User: The target is a bacterial acetyltransferase, or possibly one domain of it: MSEPTEMTTHDPVTVEDLALVIEELEQYRERLLNETVTTAQRAKLSKSKAMSNLEPILAQIDNQLQILRDQQANLSSTH

The starting nanobody, numbered sequentially along its chain, is: EVQLVESGGGVVQPGGSLRLSCVASRIDVSNSIMAWYRQTPGNQRDWLATILLLGFTVYADSVKGRFTVSRDNAKNTVYLQMNSLRPEDTALYYCRDLLNGYWGQGTLVTVSS

Backbone model:
Amino acid sequence: MSEPTEMTTHDPVTVEDLALVIEELEQYRERLLNETVTTAQRAKLSKSKAMSNLEPILAQIDNQLQILRDQQANLSSTH
Amino acid sequence: EVQLVESGGGVVQPGGSLRLSCVASRIDVSNSIMAWYRQTPGNQRDWLATILLLGFTVYADSVKGRFTVSRDNAKNTVYLQMNSLRPEDTALYYCRDLLNGYWGQGTLVTVSS
Repeated sequence: MSEPTEMTTHDPVTVEDLALVIEELEQYRERLLNETVTTAQRAKLSKSKAMSNLEPILAQIDNQLQILRDQQANLSSTH
Repeated sequence: EVQLVESGGGVVQPGGSLRLSCVASRIDVSNSIMAWYRQTPGNQRDWLATILLLGFTVYADSVKGRFTVSRDNAKNTVYLQMNSLRPEDTALYYCRDLLNGYWGQGTLVTVSS
């Protein structure tokens, strides 16, 4: 036998693997939005300004969600 | 070829803490989605925590508040800080590159009661 044990294992990522992460990231996004609005209200800051500061962060989260959802869609494809 | 090497497992008493490390090669952990799983004999690997591209972290309900995932991009390493350990946390712990599907070899954590 020519080969020592390959230490790397490769199991295909499943739809369920990604679904768990997507669900938790969606919940994180919701909490972040709600906490930002609440904190701005308590500090008597403009809601509009607080949302403007949050907007780039939400866009980055939405990009990560899109990557995960695209990967799920690809797992459902057959070539 | 991608290689993920976990370390930091060992024997700890209930209520104790351990920090696991996952050192990656041939990928940058900052450019992937890195996750921790654990497995007991005869069972599927259970997802625990994920650190995303921009450092956002998400957790399974079973470990929220007790486990924290982090990374050190300069060392190309992902960590799992485990606090308030319980006997049911006894398992083989795996690091995974969730974008590409690679697994590490696992590191054993035993919480003796």

Reply: Every structure here is computed, and every verdict on binding comes from a predicted score for the interface, not from a measurement.

User: The first step is L52->W in the binder's CDR2. What does it do?

Reply: L52 has no known partners, because the starting design cannot be placed reliably on the target. The mutant ranks lower. Its placement is also uncertain, so contacts cannot explain the drop.

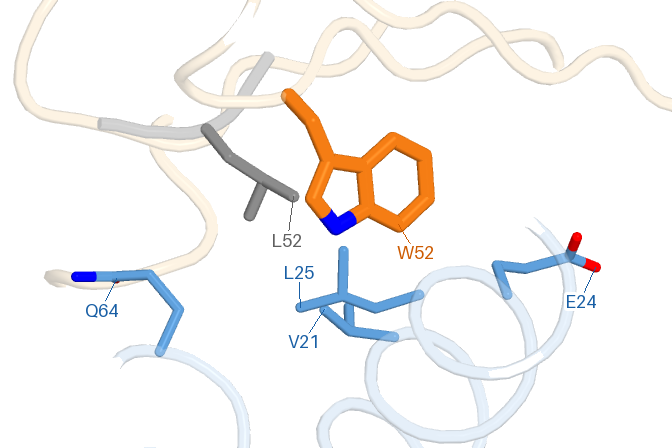
L52->W near target V21, E24, L25 and Q64, with the old side chain gray, the new one orange and target residues blue. Here and below, any dashes link polar atoms that lie close in one sampled model; some don't hold up in repeat predictions, and the text doesn't count them.

User: What about F56->L, also in CDR2?

Reply: F56 likewise has no dependable contacts. Predicted binding is essentially unchanged, and the smaller leucine leaves the pose unresolved. The starting design remains the current lead.

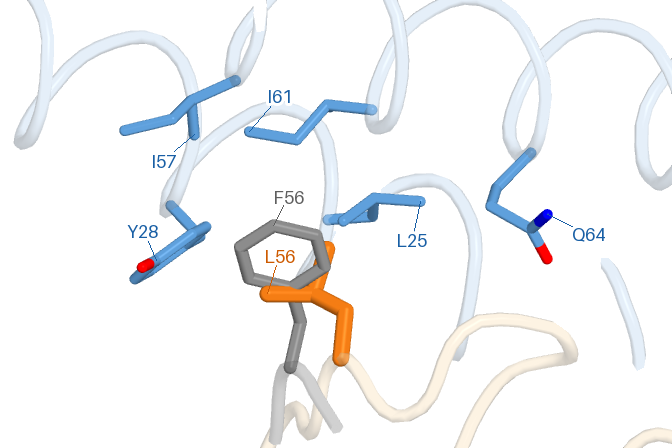
F56->L with target L25, Y28, I57, I61 and Q64.

User: And Y59->F in the same loop?

Reply: This removes a hydroxyl from a residue whose partners are unknown. The design ranks about level, still without a trustworthy pose, and the mutation is dropped.

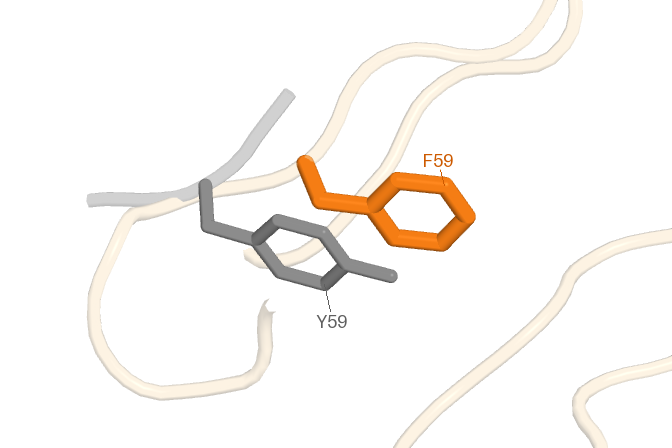
Y59->F, with no target residue near enough to draw.

User: How does L54->F in CDR2 fare?

Reply: What L54 touches is uncertain too. The score hardly moves, and the aromatic ring does not settle where the binder sits. Leucine stays.

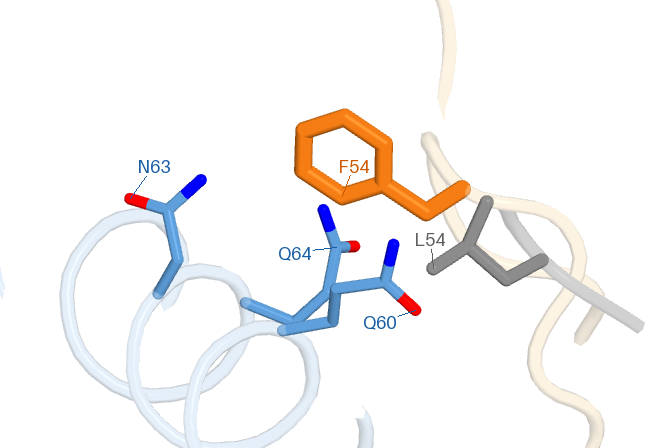
L54->F with target Q60, N63 and Q64.

User: Next is I33->W, in CDR1.

Reply: I33 has no reliable contacts to compare. The mutant is superior by the score and becomes the current lead. A credible pose now appears, with W33 resting on the target's helical residues L18, I67, L68 and Q71. The broad indole probably covers this largely nonpolar patch well enough to anchor the binder.

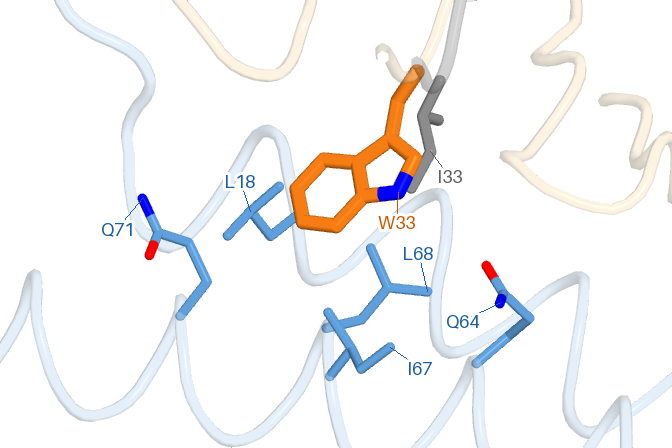
I33->W with target L18, Q64, I67, L68 and Q71.

User: With W33 in place, what does Y102->R in CDR3 do?

Reply: Y102 only grazes T9, in a loop of the target. Predicted binding is reduced, and the pose becomes uncertain again. So faint a contact explains little, though the ring may help support the binder's own loop.

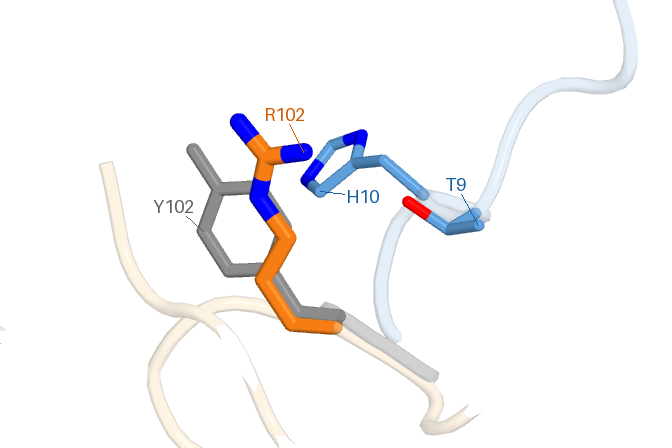
Y102->R with target T9 and H10.

User: Does V58->I in CDR2 make a difference?

Reply: V58 lies against the target's helix at E24 and L25. The mutant is expected to be a weaker binder, and it has no clear placement. Isoleucine adds just one carbon, which suggests a snug fit here.

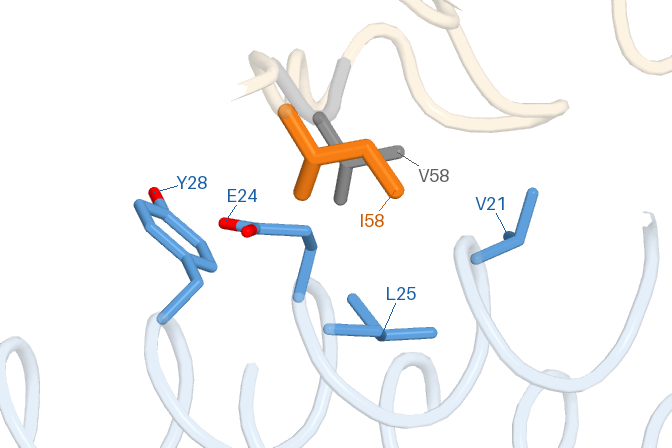
V58->I with target V21, E24, L25 and Y28.

User: What happens when L54->T and Y59->L come together?

Reply: L54 rests on target Q60 and Q64, while Y59 just brushes E24. The pair ranks lower and loses the defined pose. Threonine may offer the glutamines too little nonpolar surface, but either mutation could be responsible.

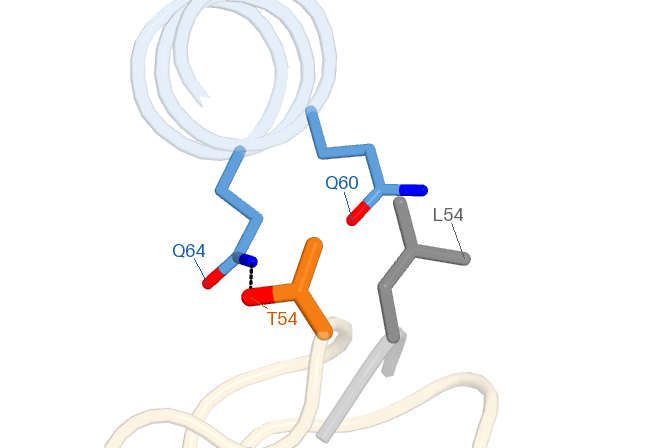
L54->T with target Q60 and Q64.

User: And L54->F again, now alongside W33?

Reply: Here it replaces a leucine in contact with target Q60 and Q64. Predicted binding is about the same, so the current lead stands. F54 only skims Q60, N63 and Q64, while binder L53 comes to rest on Q64. One contact seems to make up for the other.

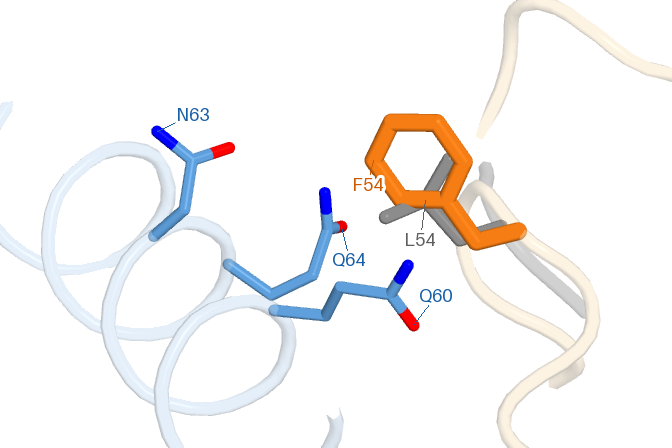
L54->F with target Q60, N63 and Q64.

User: What does F56->W bring?

Reply: F56 sits against I57, Q60 and I61 on a target helix. Tryptophan is inferior by the score, and the binder can no longer be placed with confidence. The larger ring system may not fit there.

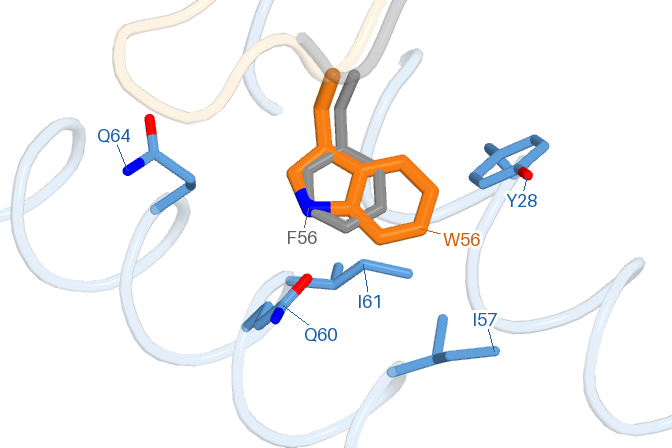
F56->W with target Y28, I57, Q60, I61 and Q64.

User: How about L52->K?

Reply: In the current lead, L52 contacts target Q64 and L68. The mutant ranks far lower, with no reliable pose. Lysine probably brings a charge into a nonpolar environment. Together with the earlier tryptophan, this hints that the position suits a modest hydrophobic side chain.

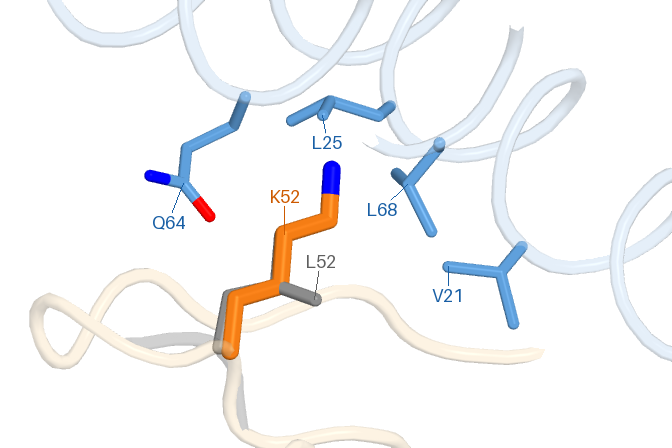
L52->K laid onto the earlier design's pose, with target V21, L25, Q64 and L68.

User: Next comes L98->I, in CDR3.

Reply: L98 leans on target L18. Predicted binding is sharply reduced, and the pose is lost. The two residues are isomers, so shape is the likely cause: isoleucine branches next to the backbone, which may shorten its reach or strain the loop.

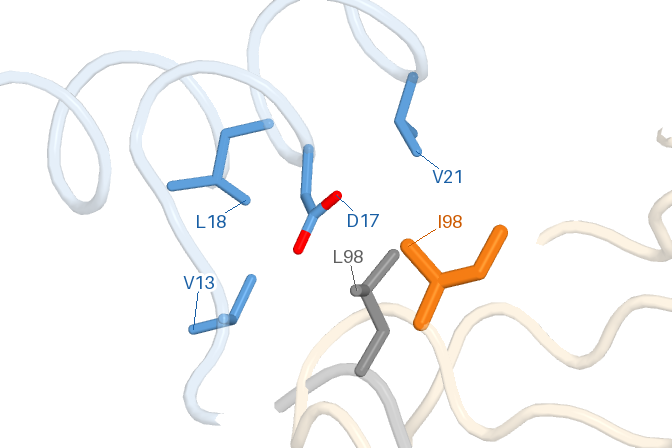
L98->I with target V13, D17, L18 and V21.

User: What about F56->I together with L98->F?

Reply: F56 touches target I57, Q60 and I61, and L98 touches L18. This design is expected to be a much stronger binder, and both mutations enter the current lead.

I56 now meets target Y28 and I61, while F98 spreads across V13, D17, L18 and V21. Binder Y37 gains packing and a hydrogen bond with target D17, and W33 trades L18 and Q71 for Q64. The new ring plausibly fills a hydrophobic patch while the smaller I56 lets CDR2 settle, but their contributions cannot be separated.

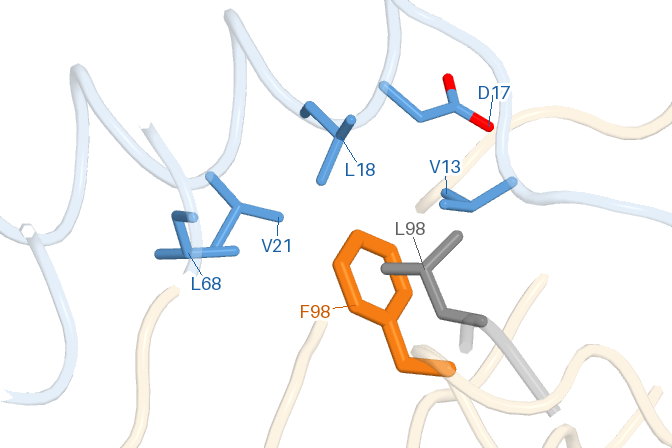
L98->F with target V13, D17, L18, V21 and L68.

User: What if position 33 is reverted, with W33->I?

Reply: W33 now covers target Q64, I67 and L68. The reversion ranks about the same, and W33 is retained. I33 makes only glancing contact with L68. Binder T50 picks up target V21, while Y37 loses its packing on D17 and R96 its salt bridge to D11. Tryptophan apparently matters less now, perhaps because other positions hold the pose.

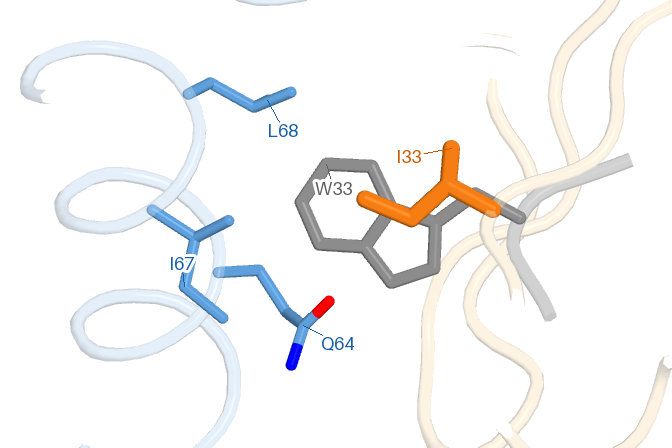
W33->I with target Q64, I67 and L68.

User: And F98->I?

Reply: F98 lies across target V13, D17, L18 and V21. Isoleucine is far inferior by the score and leaves no dependable pose, even with I56 present. As before, its shape seems poorly suited to this patch, so F98 stays.

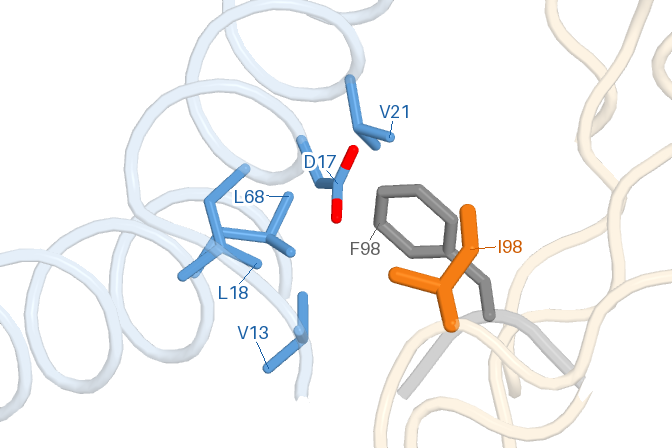
F98->I with target V13, D17, L18, V21 and L68.

User: What does R96->M in CDR3 do?

Reply: R96 engages the target's loop, with a salt bridge to D11, hydrogen bonds to the backbone of D11 and P12, and packing against V13. Predicted binding is improved, and M96 joins the current lead.

Methionine keeps only the V13 contact, but the binder's framework R45 takes over the salt bridge. Binder W103 shifts its hydrogen bond to the backbone of D11 and loses its packing on T9, while F98 lets go of D17. A nonpolar side chain probably suits V13 better, provided D11 finds another partner.

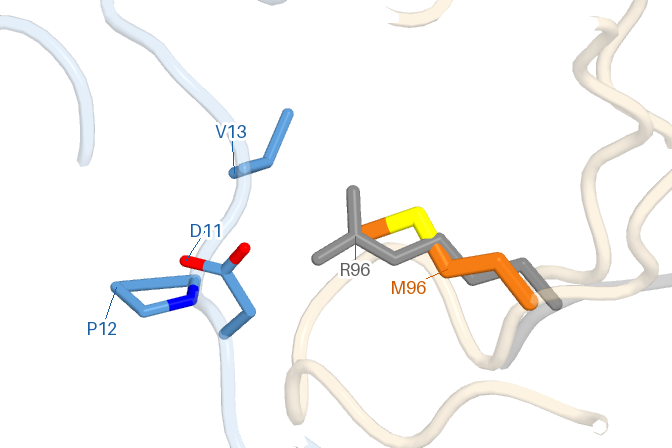
R96->M with target D11, P12 and V13.

User: How does L52->V compare?

Reply: At this point L52 rests on target L25. The two designs rank about equally, so leucine is kept. V52 touches Q64 instead, as does binder L54, while L53 loses both its packing and its backbone hydrogen bond there. A smaller hydrophobic residue seems tolerable, with the contacts merely redistributed.

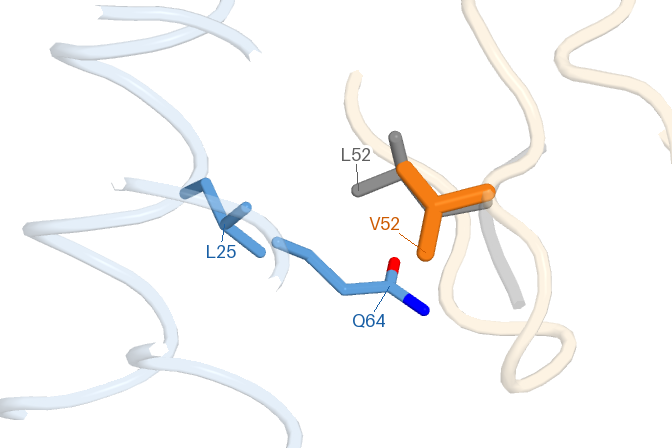
L52->V with target L25 and Q64.

User: What about L53->Y in CDR2, combined with F98->D?

Reply: L53 lies against target Q64 and hydrogen-bonds to it through the backbone, while F98 covers V13, L18 and V21. The pair is expected to be a far weaker binder. The modelled pose changes, with Y53 making those kinds of contact to E24 instead, and D98 scarcely reaching Y28 and R31. A carboxylate would be ill suited to the hydrophobic patch beside target D17, though the tyrosine may share the blame.

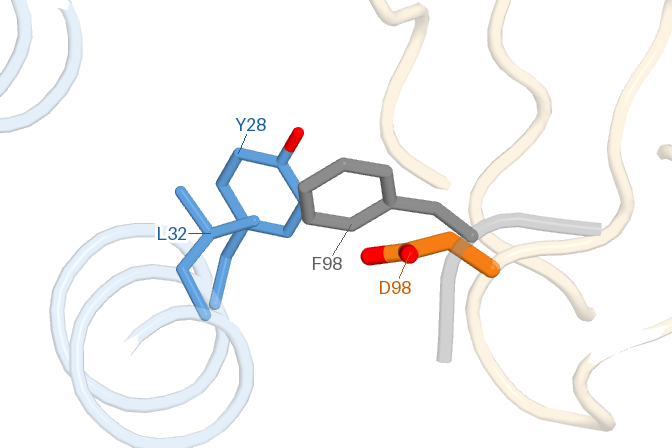
F98->D with target Y28 and L32, the old binder laid onto the new pose.

User: And L53->D on its own?

Reply: L53 again starts with its packing and backbone hydrogen bond to target Q64. The mutant ranks higher and becomes the current lead. D53 keeps both interactions, so the contacts do not explain the gain. A polar residue may simply be more comfortable beside a glutamine.

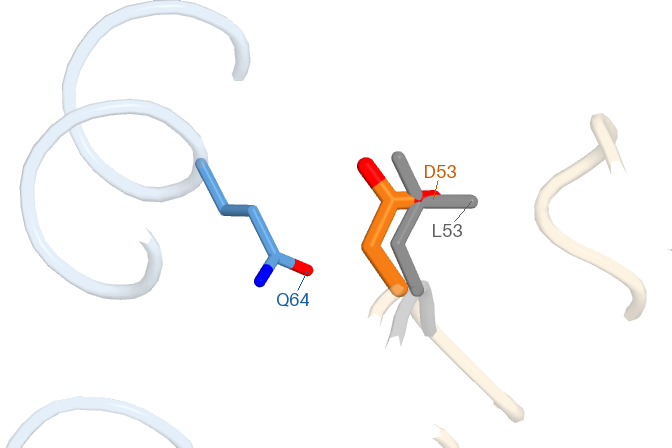
L53->D with target Q64.

User: Which design is best overall?

Reply: It is the one carrying I33->W, L53->D, F56->I, R96->M and L98->F. It ranks far above the start, and its interface is predicted with confidence.

Its sequence is: EVQLVESGGGVVQPGGSLRLSCVASRIDVSNSWMAWYRQTPGNQRDWLATILDLGITVYADSVKGRFTVSRDNAKNTVYLQMNSLRPEDTALYYCMDFLNGYWGQGTLVTVSS

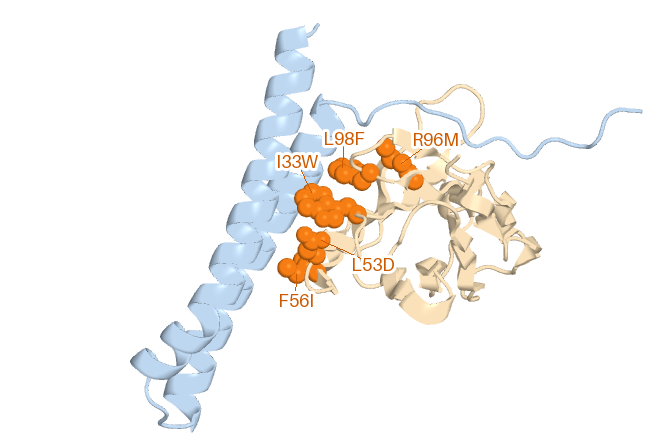
The final complex, with the target pale blue, the binder pale orange and the side chains that differ from the start as orange spheres.

User: What does this target want from a binder?

Reply: The predictions favor well-shaped hydrophobic side chains against its helices and the adjoining loop. Binder F98 covers target V13, L18 and V21, with the nonpolar M96 beside it on V13. In CDR2, they favor compact aliphatic residues: L52 on target L25, I56 on Y28 and I61, and V58 on E24 and L25. Binder W33 covers target Q64, I67 and L68, although isoleucine does about as well once I56 and F98 are present, and W47 lies over L20, V21 and E24.

Polar contacts surround this core in the model. Binder R45 and K64 form salt bridges with target D11 and E24, respectively, Y37 hydrogen-bonds to D17, and aspartate is preferred over leucine at binder position 53, beside Q64. Binder residues N100 to W103 and Q105 hold the target's loop from M7 to D11, largely through backbone hydrogen bonds. Of these, only Y102 is varied, so the value of the others is inferred from the structure.

In the binder, the predictions argue against isoleucine at 58 or 98, tryptophan at 52 or 56, lysine at 52, arginine at 102 and, less certainly, aspartate at 98. They favor a close fit over added bulk, with charges placed where they can meet a polar partner.